Nanobody design against ejaculatory bulb-specific protein 3-like isoform X1

The target was ejaculatory bulb-specific protein 3-like isoform X1 from Belonocnema kinseyi, possibly a single domain of it.

Target sequence: MNCKLIFGFLTILATLDIFATQDVTKMLQNRTLVQRQINCALDRVPCDALGNQIKGLIMETIANSCRRCSQKHVKMSKQVIEFMQDNYPKEFREIIQHTINKLNQQG

Starting nanobody, numbered sequentially along the chain: EVQLVESGGGLVQPGGSLRLSCAASGGISIFSIMGWFRQAPGKEREFVAAILVGFGIGAYADSVKGRFTISADNSKNTAYLQMNSLKPEDTAVYYCAKRRGINRFDWGQGTLVTVSS

Modelled complex:
């Protein structure tokens, strides 16, 4: 069974457990880290392991309305979204627009 | 599972404007994507615009960027497409859509837009 969706899903699950053991608030205060992940999400630079995990969460949230998100994912996503809207509003808008366009171009 | 009802199509002259509406029966959350696709005679259905409902963030096909504006009213479970500076090549049946997955959508019945002198 060739399950591209399962591969992406398994990657998200494994890495989001790691997020549950880290201080997301402290990670968000690291401006260099945040900017790198923004550029990865916009396909401007290659993604590292963290960036690929974040891309997967963005895709699950937008493409599936977060239907496969755990309670931890939903809580973390709300925290990150609120932070991005408050501190990186232009970049947040760009990431969402970019992701929607990619989804619709692939169809 | 979500029912979508479109309205607002019609005949307009080039340069004119129309506003399309799409009312959803329910099941719309802050993470829902609603949008519009169109299909001209003899062509494949193509993406026009979409909105991430709870955040008001719209995305557009290059062919309509700057001319069309998508919006949503969460209290009414309704999305709108304001179409300005219409051209004959915008003539198509416009379908409202709600995304359910990477390749899964709920579709409306379609509303015809004709741009002609």
């Amino acid at each position: 069974m060739n399950c591209k969706l399962i591969f992406g899903f398994l990657t998200i699950l494994a890495t989001l457990d790691i997020f549950a053991t880290q201080d997301v608030t402290k990670m968000l205060q690291n401006r260099t880290l945040v900017q790198r992940q923004i550029n990865c999400a916009l396909d401007r630079v290659p993604c590292d392991a963290l960036g690929n995990q974040i891309k997967g969460l963005i895709m699950e949230t937008i493409a599936n309305s977060c239907r496969r998100c755990s309670q931890k994912h939903v809580k973390m996503s709300k925290q990150v979204i609120e932070f991005m809207q408050d501190n990186y509003p232009k970049e947040f808008r760009e990431i969402i627009q970019h992701t929607i366009n990619k989804l619709n171009q692939q169809g | 599972e979500v029912q979508l009802v479109e309205s607002g199509g019609g005949l307009v002259q080039p340069g004119g404007s129309l506003r399309l509406s799409c009312a959803a029966s329910g099941g719309i959350s802050i993470f829902s994507i609603m949008g519009w696709f169109r299909q001209a005679p003899g062509k494949e259905r193509e993406f026009v615009a979409a909105i991430l409902v709870g955040f008001g963030i719209g995305a557009y096909a290059d062919s309509v960027k700057g001319r069309f504006t998508i919006s949503a009213d969460n209290s009414k479970n309704t999305a709108y497409l304001q179409m300005n500076s219409l051209k004959p090549e915008d003539t198509a049946v416009y379908y409202c859509a709600k995304r359910r997955g990477i390749n899964r959508f709920d579709w409306g019945q379609g509303t015809l837009v004709t741009v002609s002198s």

All structures and binding effects described here were inferred by computation, and none was measured.

Mutant 1. With I102F, predicted binding improved over the starting design. In CDR3, the isoleucine had rested against target L103, whereas the phenylalanine lay against target M59, A63 and N64. The broader ring probably covered this helical surface more fully. Binder F31 also picked up a contact with target I81. I102F was carried forward.

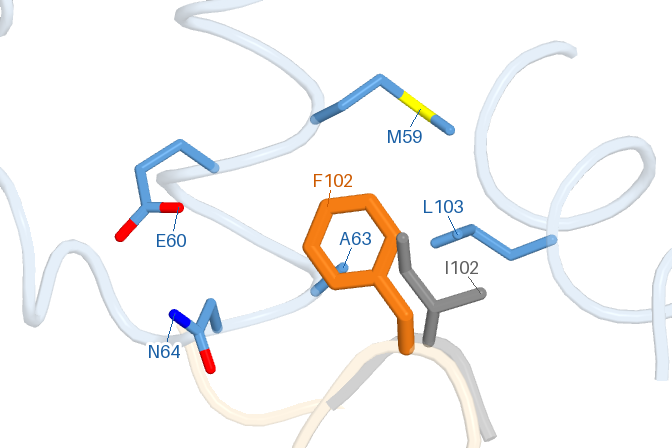
I102F near target M59, E60, A63, N64 and L103, with the old side chain in gray, the new one in orange and target residues in blue. Only one of the repeated predictions is pictured each time, with dashes for its possible hydrogen bonds; a bond that most other predictions lack is treated as absent in the text.

Mutant 2. Under L52V, predicted affinity went down. The CDR2 leucine had bridged target I62 and I96. Valine kept I96 and touched target I100, but no longer reached I62. The exchange may have left this hydrophobic patch less well fitted in the surrounding sequence, and leucine was retained.

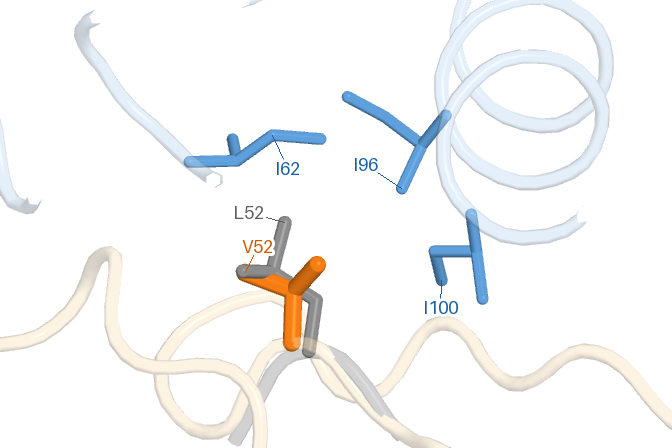
L52V with target I62, I96 and I100.

Mutant 3. F31N+I33M+A59T+F102V seemed to hurt modelled binding badly, and no reliable placement on the target emerged. In CDR1, F31 had contacted target T61 and I81, and I33 had contacted target I62. A59 in CDR2 had sat against target Q97 and I100. Giving up the rings at binder positions 31 and 102 was a plausible cause, but no single replacement could be blamed.

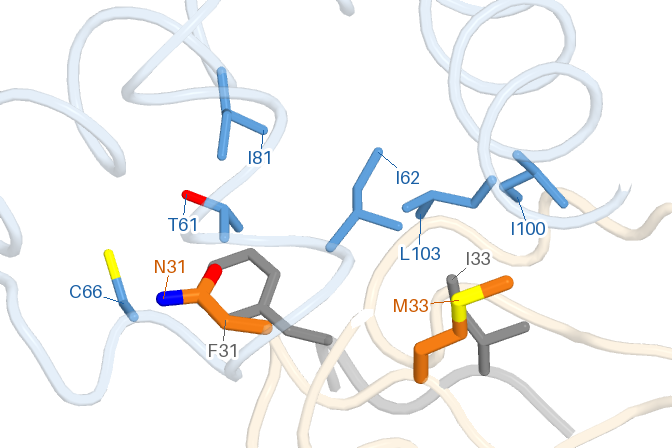
F31N and I33M with target T61, I62, C66, I81, I100 and L103.

Mutant 4. For F31E, the predicted binding outlook was strongly negative. This replacement alone left the nanobody without a dependable binding geometry. The phenylalanine had lain against target T61 and I81, and a glutamate there would remove nonpolar surface while introducing a charge that is costly to bury. The result suggested that this part of CDR1 needed a hydrophobic side chain.

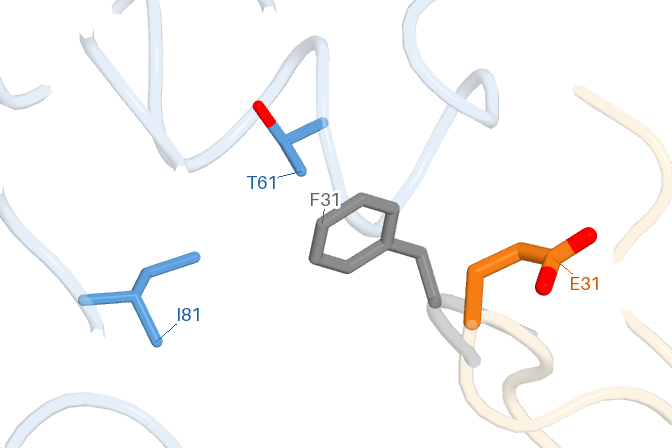
F31E laid onto the earlier design's pose, with target T61 and I81.

Mutant 5. Relative to the best design so far, L52I+A59R+R99F+F102L made the predicted interaction much weaker, and the complex could not be modelled with confidence. R99 in CDR3 had lain along target A63 and L103 and hydrogen-bonded to target N104, a bond that a phenylalanine side chain cannot make. The mutant also put a long, charged residue in place of the small A59 and removed the ring at binder position 102. These effects could not be separated.

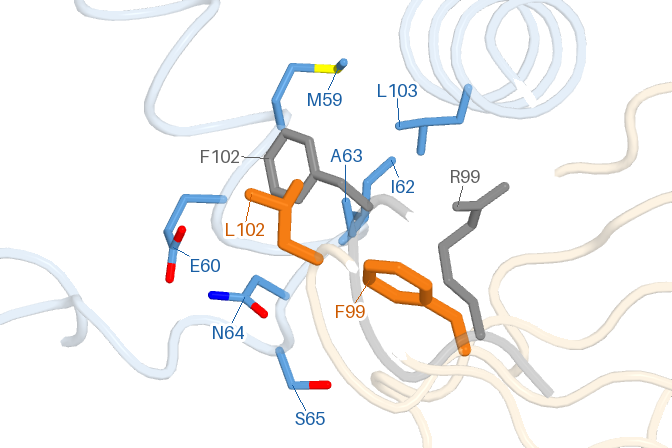
R99F and F102L laid onto the earlier design's pose, with target M59, E60, I62, A63, N64, S65 and L103.

Mutant 6. Taken as a whole, F31S+I33L+G58T+R99L was predicted to bind far less tightly than the best design so far. It found no convincing position on the target. The mutant removed both the F31 ring and the hydrogen-bonding tip of R99. It also added a branched side chain at G58 in CDR2, whose backbone had bonded to target Q97. With so much disturbed, the result said little about any one replacement.

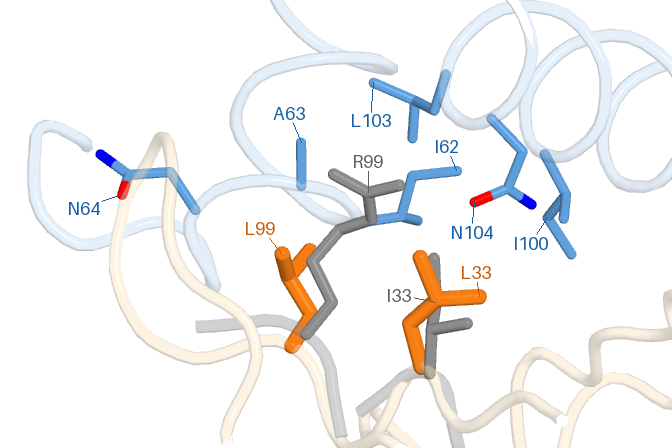
R99L and I33L laid onto the earlier design's pose, with target I62, A63, N64, I100, L103 and N104.

Mutant 7. With F31M+R99N+F102Y+F105I, predicted binding deteriorated sharply, and the arrangement of the two proteins was again uncertain. Methionine kept binder position 31 nonpolar but lacked the flat ring, while asparagine at 99 could form hydrogen bonds but had much less reach than arginine. F105 in CDR3 had only grazed target N104. Individual contributions remained unresolved, and the I102F design was still the best so far.

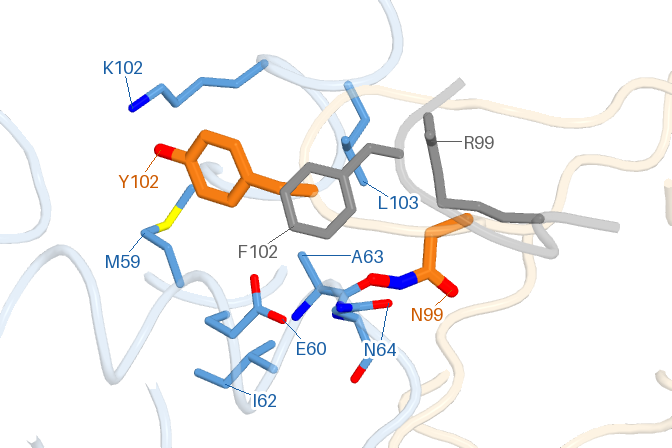
F102Y and R99N with target M59, E60, I62, A63, N64, K102 and L103.

Mutant 8. Under F102Y alone, predicted affinity went up. Tyrosine preserved the ring's contacts with target M59, A63 and N64 and added a hydrogen bond to target E60. A hydroxyl on the ring appeared well suited to a nonpolar patch with an acidic residue at its edge. This also suggested that mutant 7 had suffered from its other replacements. Y102 was carried forward.

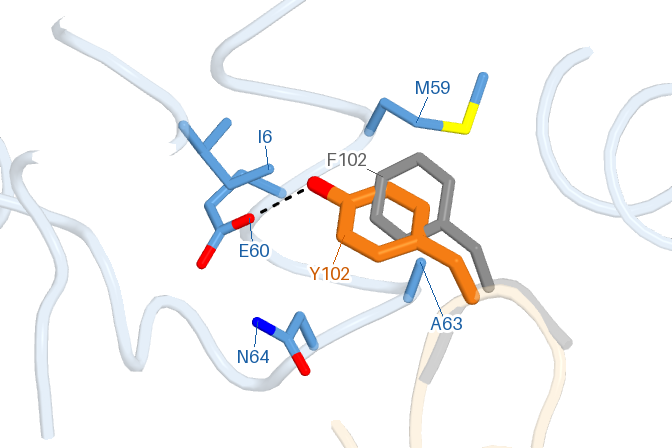
F102Y with target I6, M59, E60, A63 and N64.

Mutant 9. G54Q seemed not to matter for predicted binding. Neither glycine nor glutamine at this CDR2 position made a lasting contact with the target. Elsewhere, binder F31 lost its contacts with target T61 and I81, binder G101 lost its backbone hydrogen bond to target A63, and binder R100 came near the similarly charged target R67. These changes looked unfavorable and did not explain the neutral result. The replacement was not adopted at this stage.

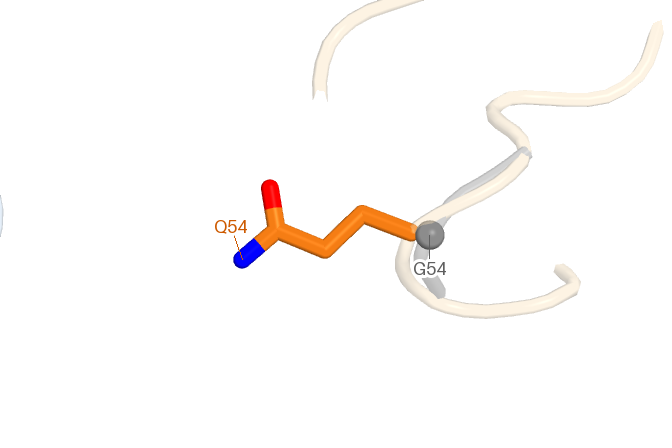
G54Q, with no target residue close enough to be drawn.

Mutant 10. For R99M, the computed binding outlook was strongly negative. Methionine touched target M59 and L103, but the arginine's contact with target A63 and hydrogen bond to target N104 were gone, and the nanobody shifted. Binder F47, L52 and F55 lost their contacts with target N104, I96 and Q85, respectively. New contacts from binder F31 to target K78, and from binder F37 to target I100 and N104, did not compensate. Arginine probably held the nanobody in register by combining a long stem with a polar tip.

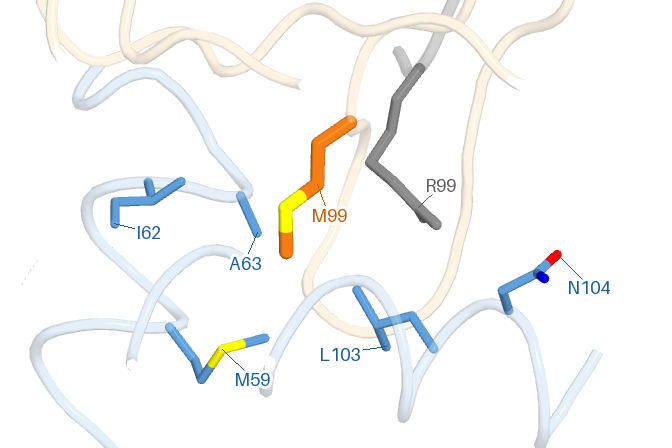
R99M with target M59, I62, A63, L103 and N104.

Mutant 11. Relative to the best design so far, Y102L made the predicted interaction much weaker. Leucine only brushed target A63, N64, L103 and Q106, giving up both the contact with target M59 and the hydrogen bond to target E60. Together with the gain from I102F, this suggested that the site preferred an aromatic ring to a branched aliphatic side chain.

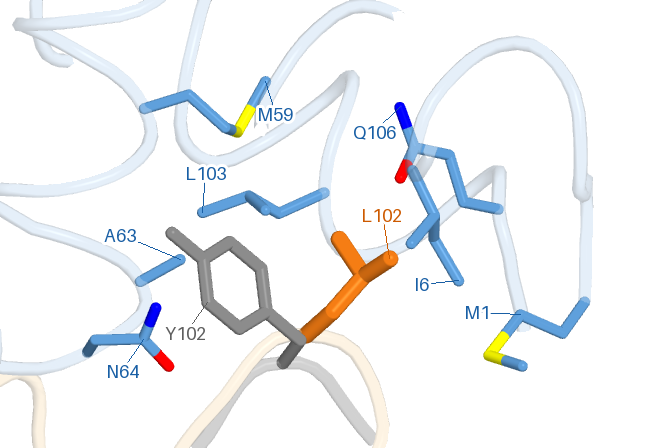
Y102L with target M1, I6, M59, A63, N64, L103 and Q106.

Mutant 12. As a set, I33L+L52A+G54Q+F105K was predicted to bind more tightly than the best design so far. L33 kept the contact with target I62 and extended to target I100. A52 only skimmed target I62, I96 and I100, and Q54 lightly touched target T61 and I81. Where F105 had grazed target N104, K105 hydrogen-bonded to the backbone of target G107. Binder F31 traded its contacts with target T61 and I81 for a backbone hydrogen bond to target S65, while binder F55 exchanged target Q85 for I96. The new contacts of L33 and F55 may have made up for the smaller residue at 52, but no replacement could be credited separately. All four were carried forward.

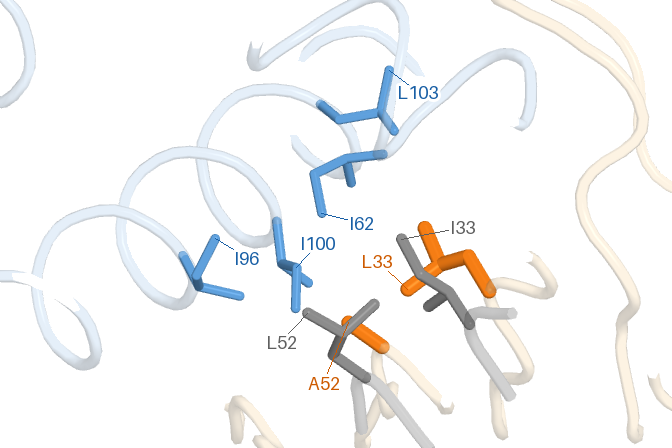
I33L and L52A with target I62, I96, I100 and L103.

Mutant 13. With G58L, predicted binding deteriorated sharply. The backbone hydrogen bond to target Q97 survived, and the only contact lost was between neighboring binder A59 and that same glutamine. So small a change did not explain the size of the drop. Glycine may have allowed a backbone shape or a close fit that a larger residue could not, and it was retained.

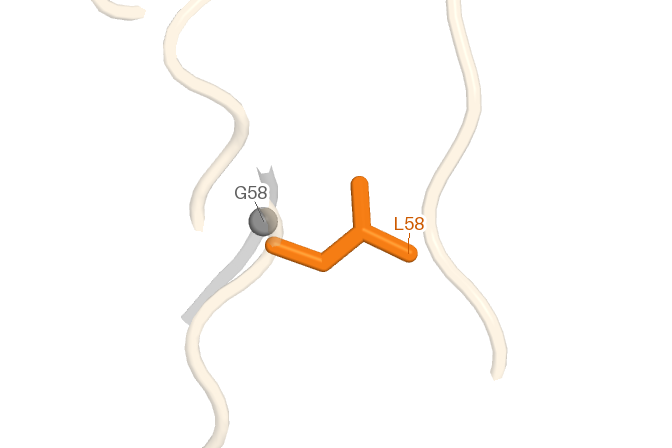
G58L, with no target residue close enough to be drawn.

Mutant 14. Under I30R, predicted affinity held steady. Neither side chain at this CDR1 position engaged the target consistently, which probably explained why a switch from hydrophobic to charged was tolerated. The replacement was not kept.

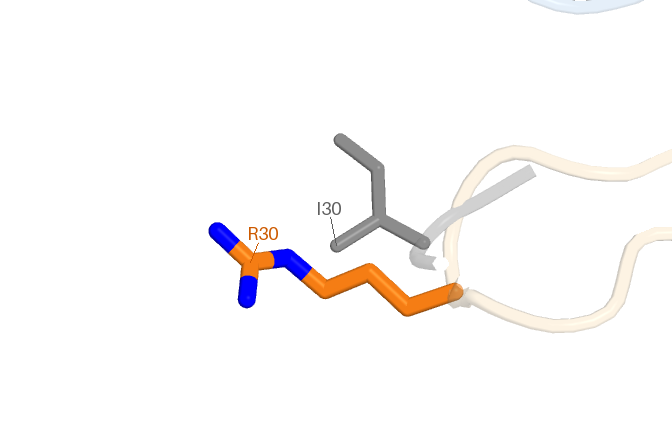
I30R, with no target residue close enough to be drawn.

Mutant 15. F31W+Q54I+G101L+Y102G seemed to hurt modelled binding severely. W31 kept the backbone hydrogen bond to target S65 and spread onto target T61 and C66, while I54 merely brushed T61. L101 contacted target N64 and R67 but lacked the glycine's backbone bond to target A63, and G102 gave up all the tyrosine's contacts. Binder R99 bonded to the backbone of target A63 instead of to target N104, and binder R100 lost its backbone bond to target R67. Binder F55 gained target T61, while binder I57 lost target Q97. Removing the tyrosine was a likely contributor given mutant 11, though it was not isolated here.

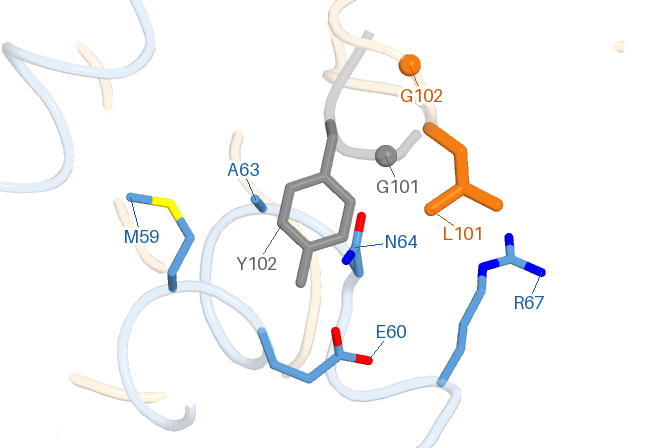
Y102G and G101L with target M59, E60, A63, N64 and R67.

Mutant 16. For F55L, the predicted binding outlook was negative. The CDR2 phenylalanine had spanned target I81, F92 and I96, whereas leucine reached only the latter two. Binder F31 regained target T61 but lost its backbone bond to target S65. The larger ring probably filled this hydrophobic site better, and F55 was retained.

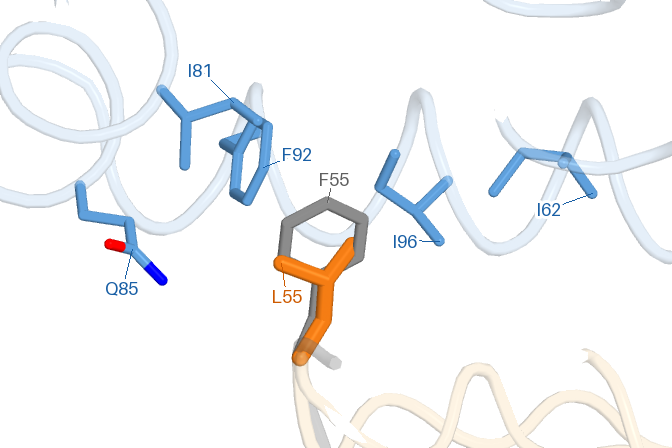
F55L with target I62, I81, Q85, F92 and I96.

The best design overall was mutant 12, which differed from the start by I33L+L52A+G54Q+I102Y+F105K. It was predicted to bind far better than the starting nanobody, and its interface was modelled with confidence.

Final sequence: EVQLVESGGGLVQPGGSLRLSCAASGGISIFSLMGWFRQAPGKEREFVAAIAVQFGIGAYADSVKGRFTISADNSKNTAYLQMNSLKPEDTAVYYCAKRRGYNRKDWGQGTLVTVSS

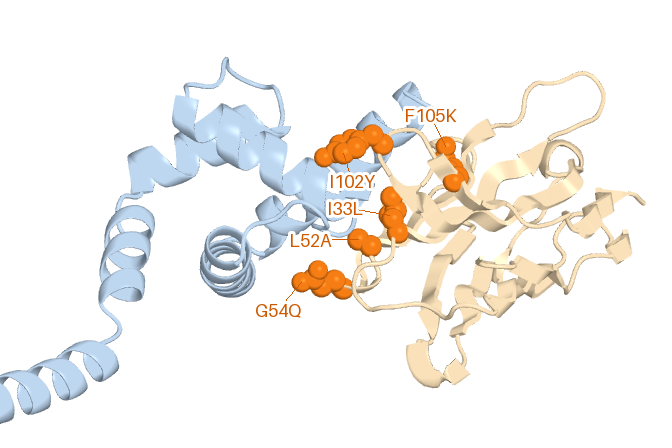
The whole final complex, with the target in pale blue, the binder in pale orange and the side chains that differ from the start as orange spheres.

Against this largely helical site, the predictions favored aromatic side chains at three binder positions. Tyrosine did best at 102, covering target M59, A63 and N64 while bonding to target E60. Phenylalanine suited 55, against target I81, F92 and I96, and also 31, which ended up beside target S65. Binder L33, I57 and A59 added nonpolar contact across target I62, F92, I96 and I100, and framework F47 rested on target N104.

The predictions also favored arginine at binder position 99, lying along target A63 and L103 and bonding to target N104 and G107, and glycine at 58, whose backbone bonded to target Q97. The backbones of binder R100 and G101 held target R67 and A63. L33, A52, Q54 and K105 were supported only as a group, and position 30 appeared tolerant. The changes to avoid, by these predictions, were an acidic residue at 31, an aliphatic residue in place of the ring at 55 or 102, bulk at 58, loss of the arginine at 99, and valine at 52 on its own.